# Nanobody substitutions against an ArsR family regulator from Paraburkholderia terrae

The nanobody covered a mixed surface of helix, strand and loop on an ArsR family transcriptional regulator from Paraburkholderia terrae, where exposed hydrophobic side chains lay among charged and polar ones. Every structure and binding outcome described here came from prediction, and nothing was measured.

Target sequence: MPALPRHDRLPDGSAQFQIVNEINIDVIHKALANPVRRNILGWLRSPQAYFQDQEFPLDFGVCAKSIDRRCGLAQSTVSEHLKTLLSANLITSRRISQCVFFNRNESVIQAFLKHAHAKL

Starting nanobody: QVQLVESGGGLVQAGGSLRLSCAASGRGIIIYGSGWFRQAPGKERDIVAAISSRTGSTYYADSVKGRFTISRDNAKNTVYLQMNSLKPEDTAVYYCNADYRRAGSYDRSESWGQGTQVTVSS

Structure prediction before any mutation:
Amino acid sequence: MPALPRHDRLPDGSAQFQIVNEINIDVIHKALANPVRRNILGWLRSPQAYFQDQEFPLDFGVCAKSIDRRCGLAQSTVSEHLKTLLSANLITSRRISQCVFFNRNESVIQAFLKHAHAKL
Amino acid sequence: QVQLVESGGGLVQAGGSLRLSCAASGRGIIIYGSGWFRQAPGKERDIVAAISSRTGSTYYADSVKGRFTISRDNAKNTVYLQMNSLKPEDTAVYYCNADYRRAGSYDRSESWGQGTQVTVSS
């Protein structure tokens, strides 16, 4: 579980995080109910550990080709997984040249984790 | 908000050199990476070079490989593009881009500079 980001402190010293998007809880649960998609999210936490063969700097995100290679699944199957994660707003994408780059959407992930902690 | 200010563009003869600078300003920002993009008239904006703020690893478009060098001064939050052996095909507006987050925010963002014109005459 990643450390909570820091922001301006509350009077008691606790960190306060800004949540900027409302989330769709059911869509997120459905997106997470697949081990390939959970693996993709986990790998994107530590791109340097899992995508060392990517030429473009990993700090910009992980390109679809890199994710395809790591999954070892048909490209169309991985594309559907990425589409599902995008639709749940769990990842974001950015096109640079001929490649699409993906990053975790940390505000959505943290909002979901906060909701799960409070309700479950 | 993060402001990116480009400088160093201008008119130069083919075979010449220019050095572009892009200074990032803003409080409490963490820059993941910076890049230079260019847009020639009637063309889409496309990547020229990129550099990781953390590792210093670089990327170059094939059309500029061996001629352009991207570098970064982390203390100044400034990224540079050294452009050598310039060709008329390099004529474009050059834009700086930074991929960043604010301290304490979950969200990644990007900022663009306003662009600097590079014109290479034959």
């Amino acid at each position: 579980m990643p450390a909570l980001p820091r922001h301006d402190r509350l009077p008691d010293g606790s960190a306060q995080f800004q949540i900027v998007n409302e989330i769709n809880i059911d869509v997120i649960h459905k997106a997470l109910a697949n081990p390939v998609r959970r693996n993709i999210l986990g790998w994107l936490r530590s791109p340097q550990a899992y995508f060392q063969d990517q030429e473009f700097p990993l700090d910009f995100g992980v390109c679809a080709k890199s994710i395809d290679r790591r999954c070892g699944l048909a490209q169309s199957t991985v594309s559907e997984h990425l589409k599902t994660l995008l639709s749940a707003n769990l990842i974001t994408s950015r096109r640079i040249s001929q490649c699409v780059f993906f990053n975790r959407n940390e505000s959505v992930i943290q909002a979901f984790l906060k909701h799960a902690h409070a309700k479950l | 908000q993060v402001q990116l200010v480009e400088s160093g563009g201008g008119l130069v003869q083919a075979g010449g050199s220019l050095r572009l600078s892009c200074a990032a300003s803003g409080r409490g920002i963490i820059i993941y990476g910076s890049g230079w993009f260019r847009q020639a008239p009637g063309k889409e904006r496309d990547i020229v070079a990129a550099i990781s703020s953390r590792t210093g690893s670089t990327y170059y478009a094939d059309s500029v490989k061996g001629r352009f060098t991207i570098s970064r001064d982390n203390a100044k939050n400034t990224v540079y593009l050294q452009m050598n052996s310039l060709k008329p095909e390099d004529t474009a507006v050059y834009y700086c881009n930074a991929d960043y987050r604010r301290a304490g925010s979950y969200d990644r963002s990007e900022s663009w500079g306003q662009g600097t014109q590079v014109t290479v005459s034959s």

Residues were numbered sequentially along each chain, without an antibody numbering scheme. In the starting model, the nanobody's CDR2 lay against target E55, F56, P57, D59 and F60, its framework covered target I96, and its CDR3 reached target R94, N103 and the helix carrying E106, S107 and Q110. Each candidate was compared with the parent sequence, meaning the best design up to that point.

## T58K+R108Q

The first candidate, T58K+R108Q, was predicted to bind far worse. In the parent sequence, R108 of CDR3 hydrogen-bonded to the backbone of target D59 and to N103, also packing against the latter, while T58 of CDR2 only grazed target E55 and P57. Shortening the arginine may have broken these links, but no reliable complex emerged and the two effects could not be separated.

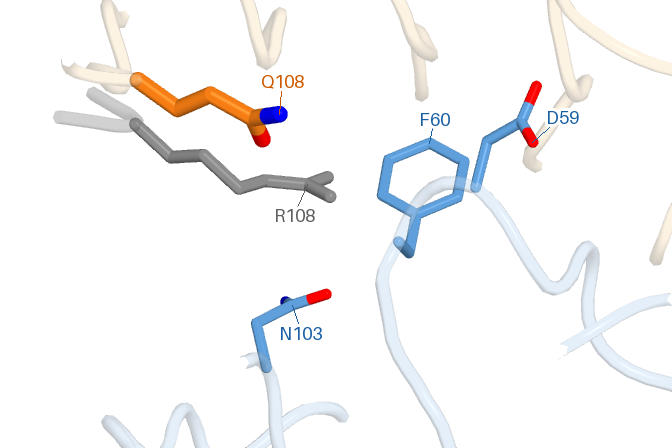
R108Q is overlaid on the parent pose near target D59, F60 and N103, with the old side chain gray, the new one orange and target residues blue. The close-ups each come from a single predicted structure, whose polar contacts are dashed; the text follows the consensus of the predictions, so the two can differ.

## D107E+R108D

D107E+R108D also underperformed heavily in silico. Binder D107 had hydrogen-bonded to target S107, and glutamate lengthened that side chain. Aspartate at position 108 replaced a long, positive hydrogen-bond donor with a short acid, plausibly a poor partner for target D59. The candidate's placement was uncertain.

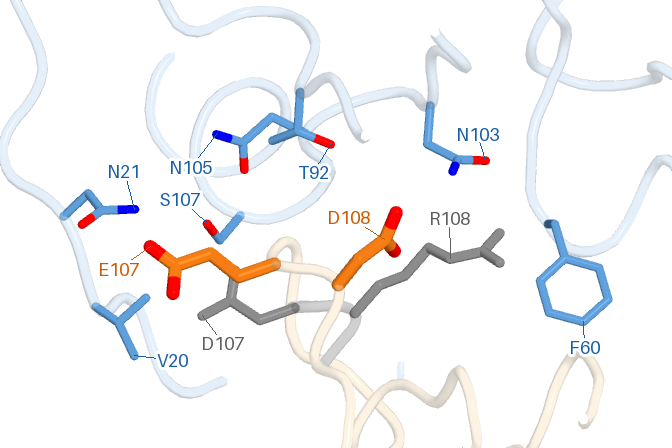
D107E+R108D is overlaid on the parent pose near target F60, N103, N105 and S107.

## D107G

On its own, D107G was predicted to diminish binding. Glycine lost the hydrogen bond to target S107 and kept only marginal contact, suggesting that the aspartate helped hold CDR3 against this helix.

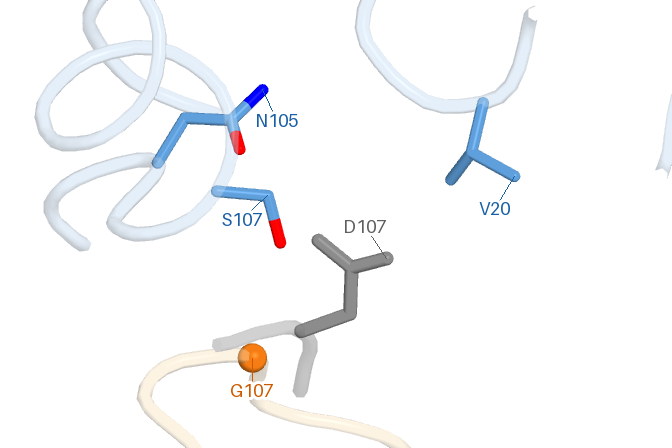
D107G is shown with target V20, N105 and S107.

## I51F+Y59K

The predicted effect of I51F+Y59K, both in CDR2, was strongly negative. Binder Y59 had rested on target E55 and F56, whereas I51 lay at the margin of target P57 and F60. Lysine could in principle pair with E55, but it lacked a ring to cover F56, and the bulkier F51 may have disturbed the loop. No dependable pose was available to distinguish these explanations.

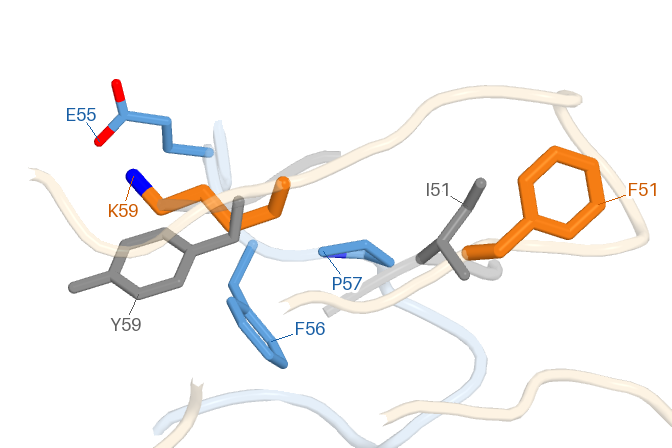
I51F+Y59K is shown with target E55, F56 and P57.

## S53F+D99S

S53F+D99S left predicted binding essentially unchanged. Position 53 in CDR2 only brushed target D59 with either side chain. In CDR3, D99 had packed against target F60, and serine made only faint contact with D59, F60 and R94. That packing appeared dispensable, unless the other substitution compensated.

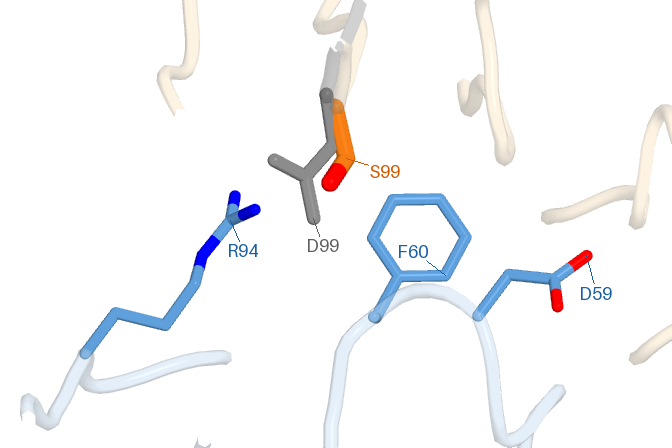
D99S is shown with target D59, F60 and R94.

## Y106L

With Y106L in CDR3, the modelled interface improved. The tyrosine had packed against target F17, E106 and Q110; leucine gave up F17 and settled against E106, S107 and Q110. A smaller aliphatic side chain may have fitted this helical face more closely. The candidate became the parent sequence.

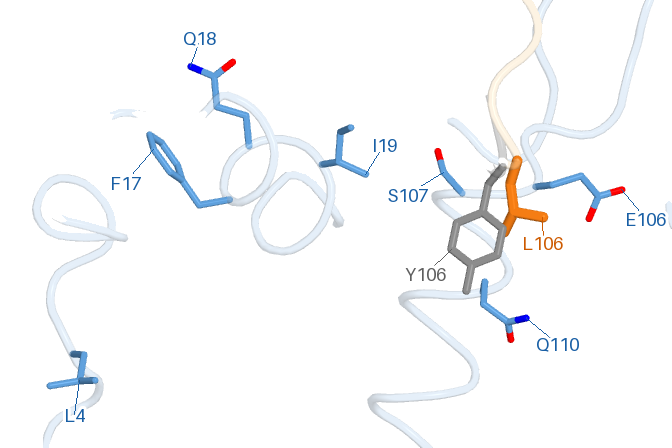
Y106L is shown with target residues including F17, E106, S107 and Q110.

## S52N+L106Q

S52N+L106Q was predicted to bind much worse. Binder S52 in CDR2 had both hydrogen-bonded to and packed against target D59, where asparagine may have been too large. Glutamine put a polar amide in place of the leucine lying on the target helix. Either could have contributed, and the complex was not modelled with confidence.

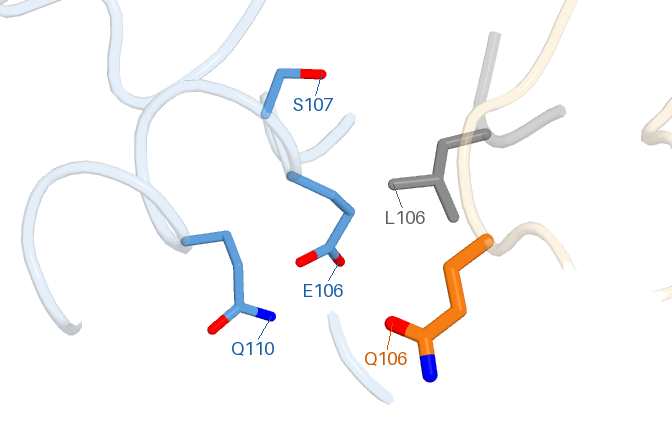
L106Q is shown with target E106, S107 and Q110.

## G35A+Y59R

G35A+Y59R underperformed by a wide margin in silico and yielded no trustworthy pose. Arginine, like lysine before it, replaced the aromatic ring on target E55 and F56 with a flexible cation. However, alanine also added a methyl group at CDR1 position 35, close to target F60, so the loss could not be assigned to position 59 alone.

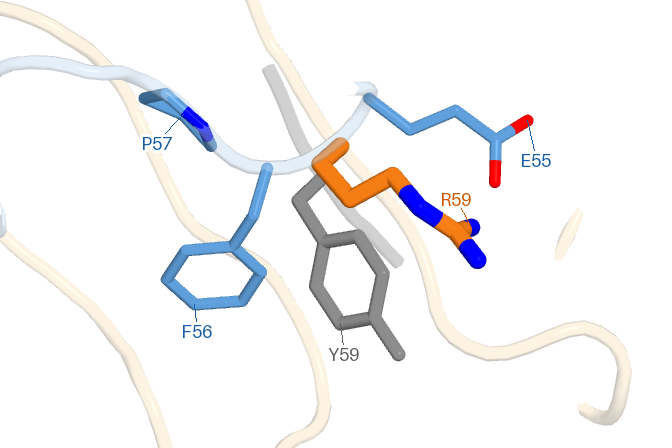
Y59R is shown with target E55, F56 and P57.

## T58Y+Y59W

T58Y+Y59W was predicted to boost binding. Binder Y58 remained as peripheral to target E55 and P57 as threonine had been, and W59 retained the packing on target E55 and F56. The broader indole ring may have covered this loop more fully, although neither substitution was tested alone. Both were carried forward with Y106L.

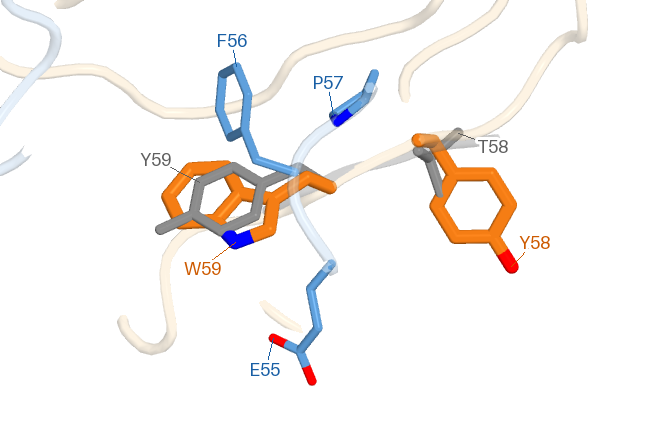
T58Y+Y59W is shown with target E55, F56 and P57.

## S52D+R108G

The modelled interface deteriorated sharply with S52D+R108G. Both original binder residues had hydrogen-bonded to target D59. Aspartate at position 52 would put one negative charge beside another, and glycine removed the side chain spanning target D59 and N103. These explanations remained inferences, since the binding geometry was unresolved.

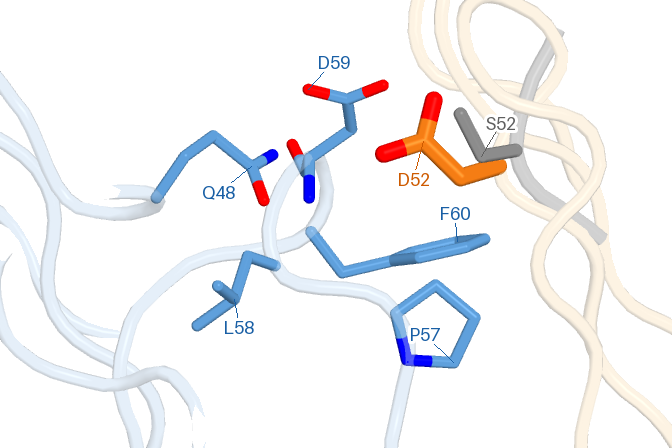
S52D is overlaid on the parent pose near target Q48, P57, L58, D59 and F60.

## R54K+E110A

R54K+E110A was predicted to bind worse. The salt bridge from CDR2 R54 to target D59 disappeared even though lysine kept the charge. In CDR3, alanine gave up the salt bridge and packing that E110 had made with target R94. Binder D99 paired with R94 instead, apparently without making up the loss.

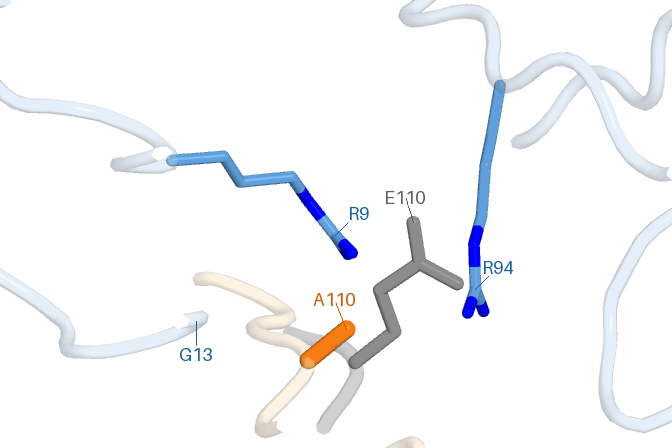
E110A is shown with target R9, G13 and R94.

## R108Q

Tested alone, R108Q had a large negative predicted effect. Glutamine barely reached target D59 and N103, losing the arginine's hydrogen bonds and packing. Binder S52 also stopped packing on D59, while binder Y32 gained packing there and D99 formed a salt bridge with target R94. These gains did not compensate, which pointed to R108 as an anchor.

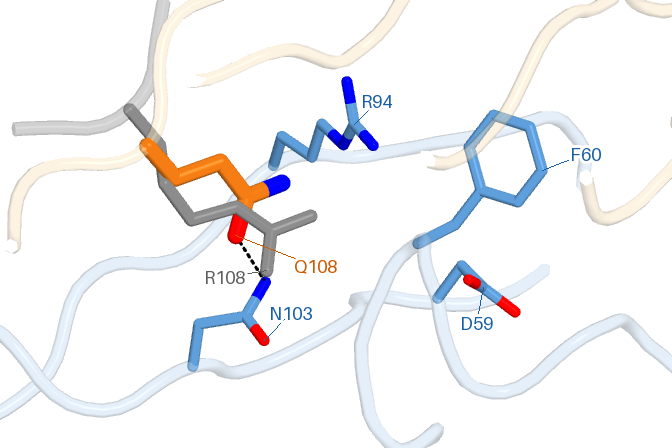
R108Q is shown with target D59, F60, R94 and N103.

## S52L+Y58G

In silico, S52L+Y58G underperformed severely and could not be placed reliably. Leucine removed the binder hydroxyl that bonded to target D59 and added nonpolar bulk beside that acid. Y58 had made little contact with the target, but glycine there may have loosened CDR2.

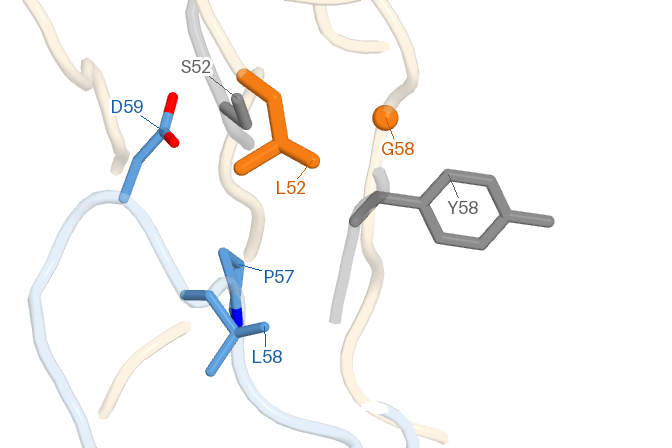
S52L+Y58G is shown with target P57, L58 and D59.

## R108I

R108I was predicted to diminish binding greatly, leaving no credible pose. The short, branched isoleucine side chain could not donate the arginine's hydrogen bonds to target D59 and N103. Together with R108Q, this suggested that neither polarity nor hydrophobic bulk could stand in for arginine's reach and charge.

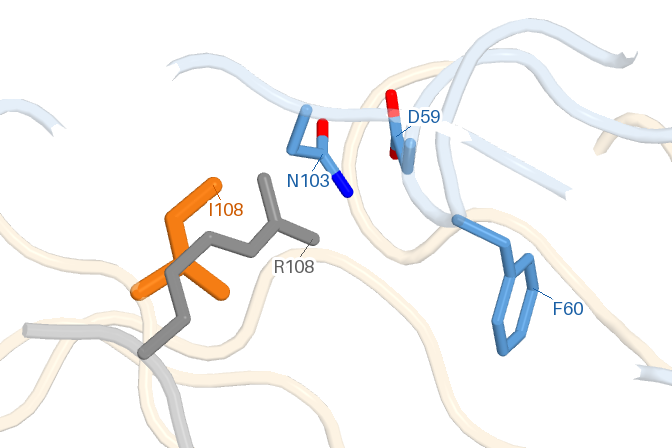
R108I is shown with target D59, F60 and N103.

## S57L+D107S

For S57L+D107S, the modelled interface deteriorated substantially. Serine at binder position 107 lost the hydrogen bond to target S107, as glycine had. Leucine at CDR2 position 57 still only skimmed target P57, but binder S52 no longer packed on target D59. Both loops may therefore have contributed.

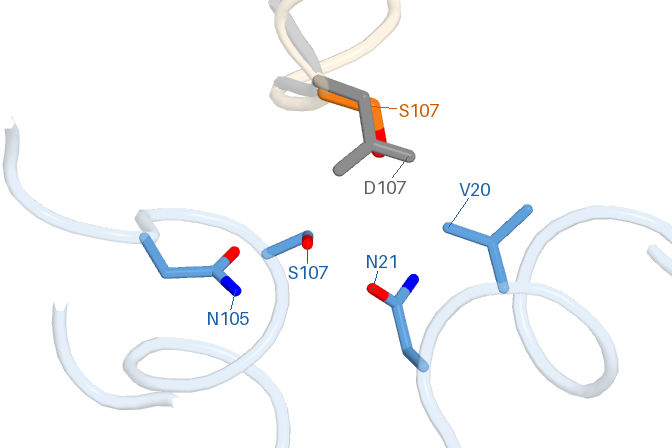
D107S is shown with target V20, N21, N105 and S107.

## S34M+G104N

S34M+G104N outperformed the parent sequence in silico and was retained. Position 34 in CDR1 stayed in only slight contact with target F60, and position 104 in CDR3 had no persistent target contact before or after. The contacts did not explain the gain.

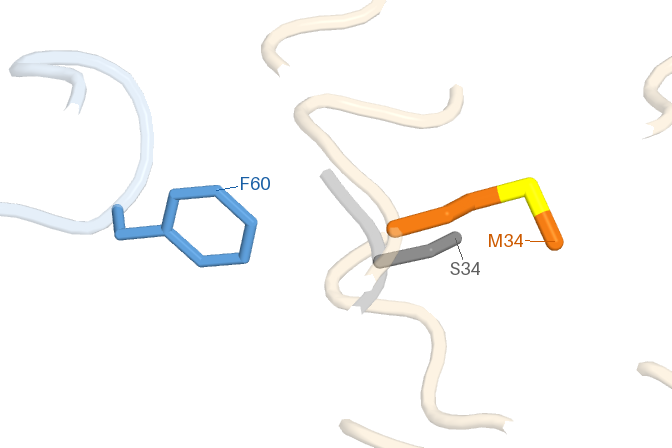
S34M is shown with target F60.

## The resulting design

The best design combined S34M+T58Y+Y59W+G104N+Y106L. It was predicted to bind far better than the starting nanobody, with a confidently modelled interface.

Final nanobody: QVQLVESGGGLVQAGGSLRLSCAASGRGIIIYGMGWFRQAPGKERDIVAAISSRTGSYWYADSVKGRFTISRDNAKNTVYLQMNSLKPEDTAVYYCNADYRRANSLDRSESWGQGTQVTVSS

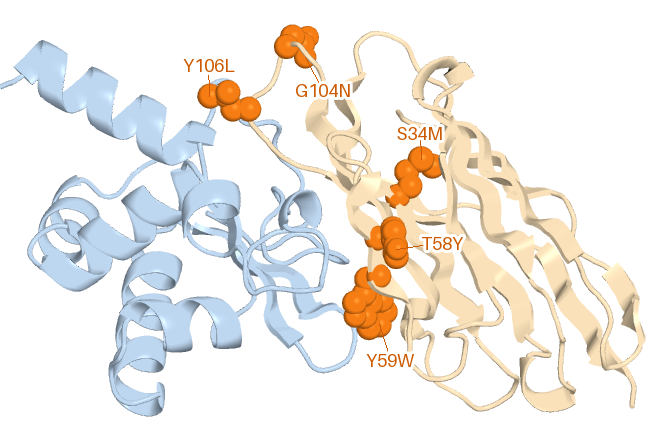
The final complex is shown with the target pale blue, the binder pale orange and side chains that differ from the start as orange spheres.

## What the predictions favored

The predictions favored a polar network centered on target D59. Binder R108 bonded to its backbone and packed on target N103, with the small S52 hydroxyl and an R54 salt bridge completing the site. Binder D107 bonded to target S107, and binder E110 paired with target R94. Single substitutions supported keeping R108 and D107; the evidence for S52, R54 and E110 came only from paired changes.

Around this network, the favored side chains were leucine at binder position 106, against the target helix, and an aromatic residue at position 59, with tryptophan covering target E55, F56 and P57 in the final model. Binder I47 and A50, which were never varied, added nonpolar packing around target F56, F60 and I96.

The predictions argued against replacing R108 or removing the acid at binder position 107. Less conclusively, they disfavored larger or acidic residues at position 52, cations at position 59, a polar amide at position 106 and breaking the salt bridges of R54 and E110.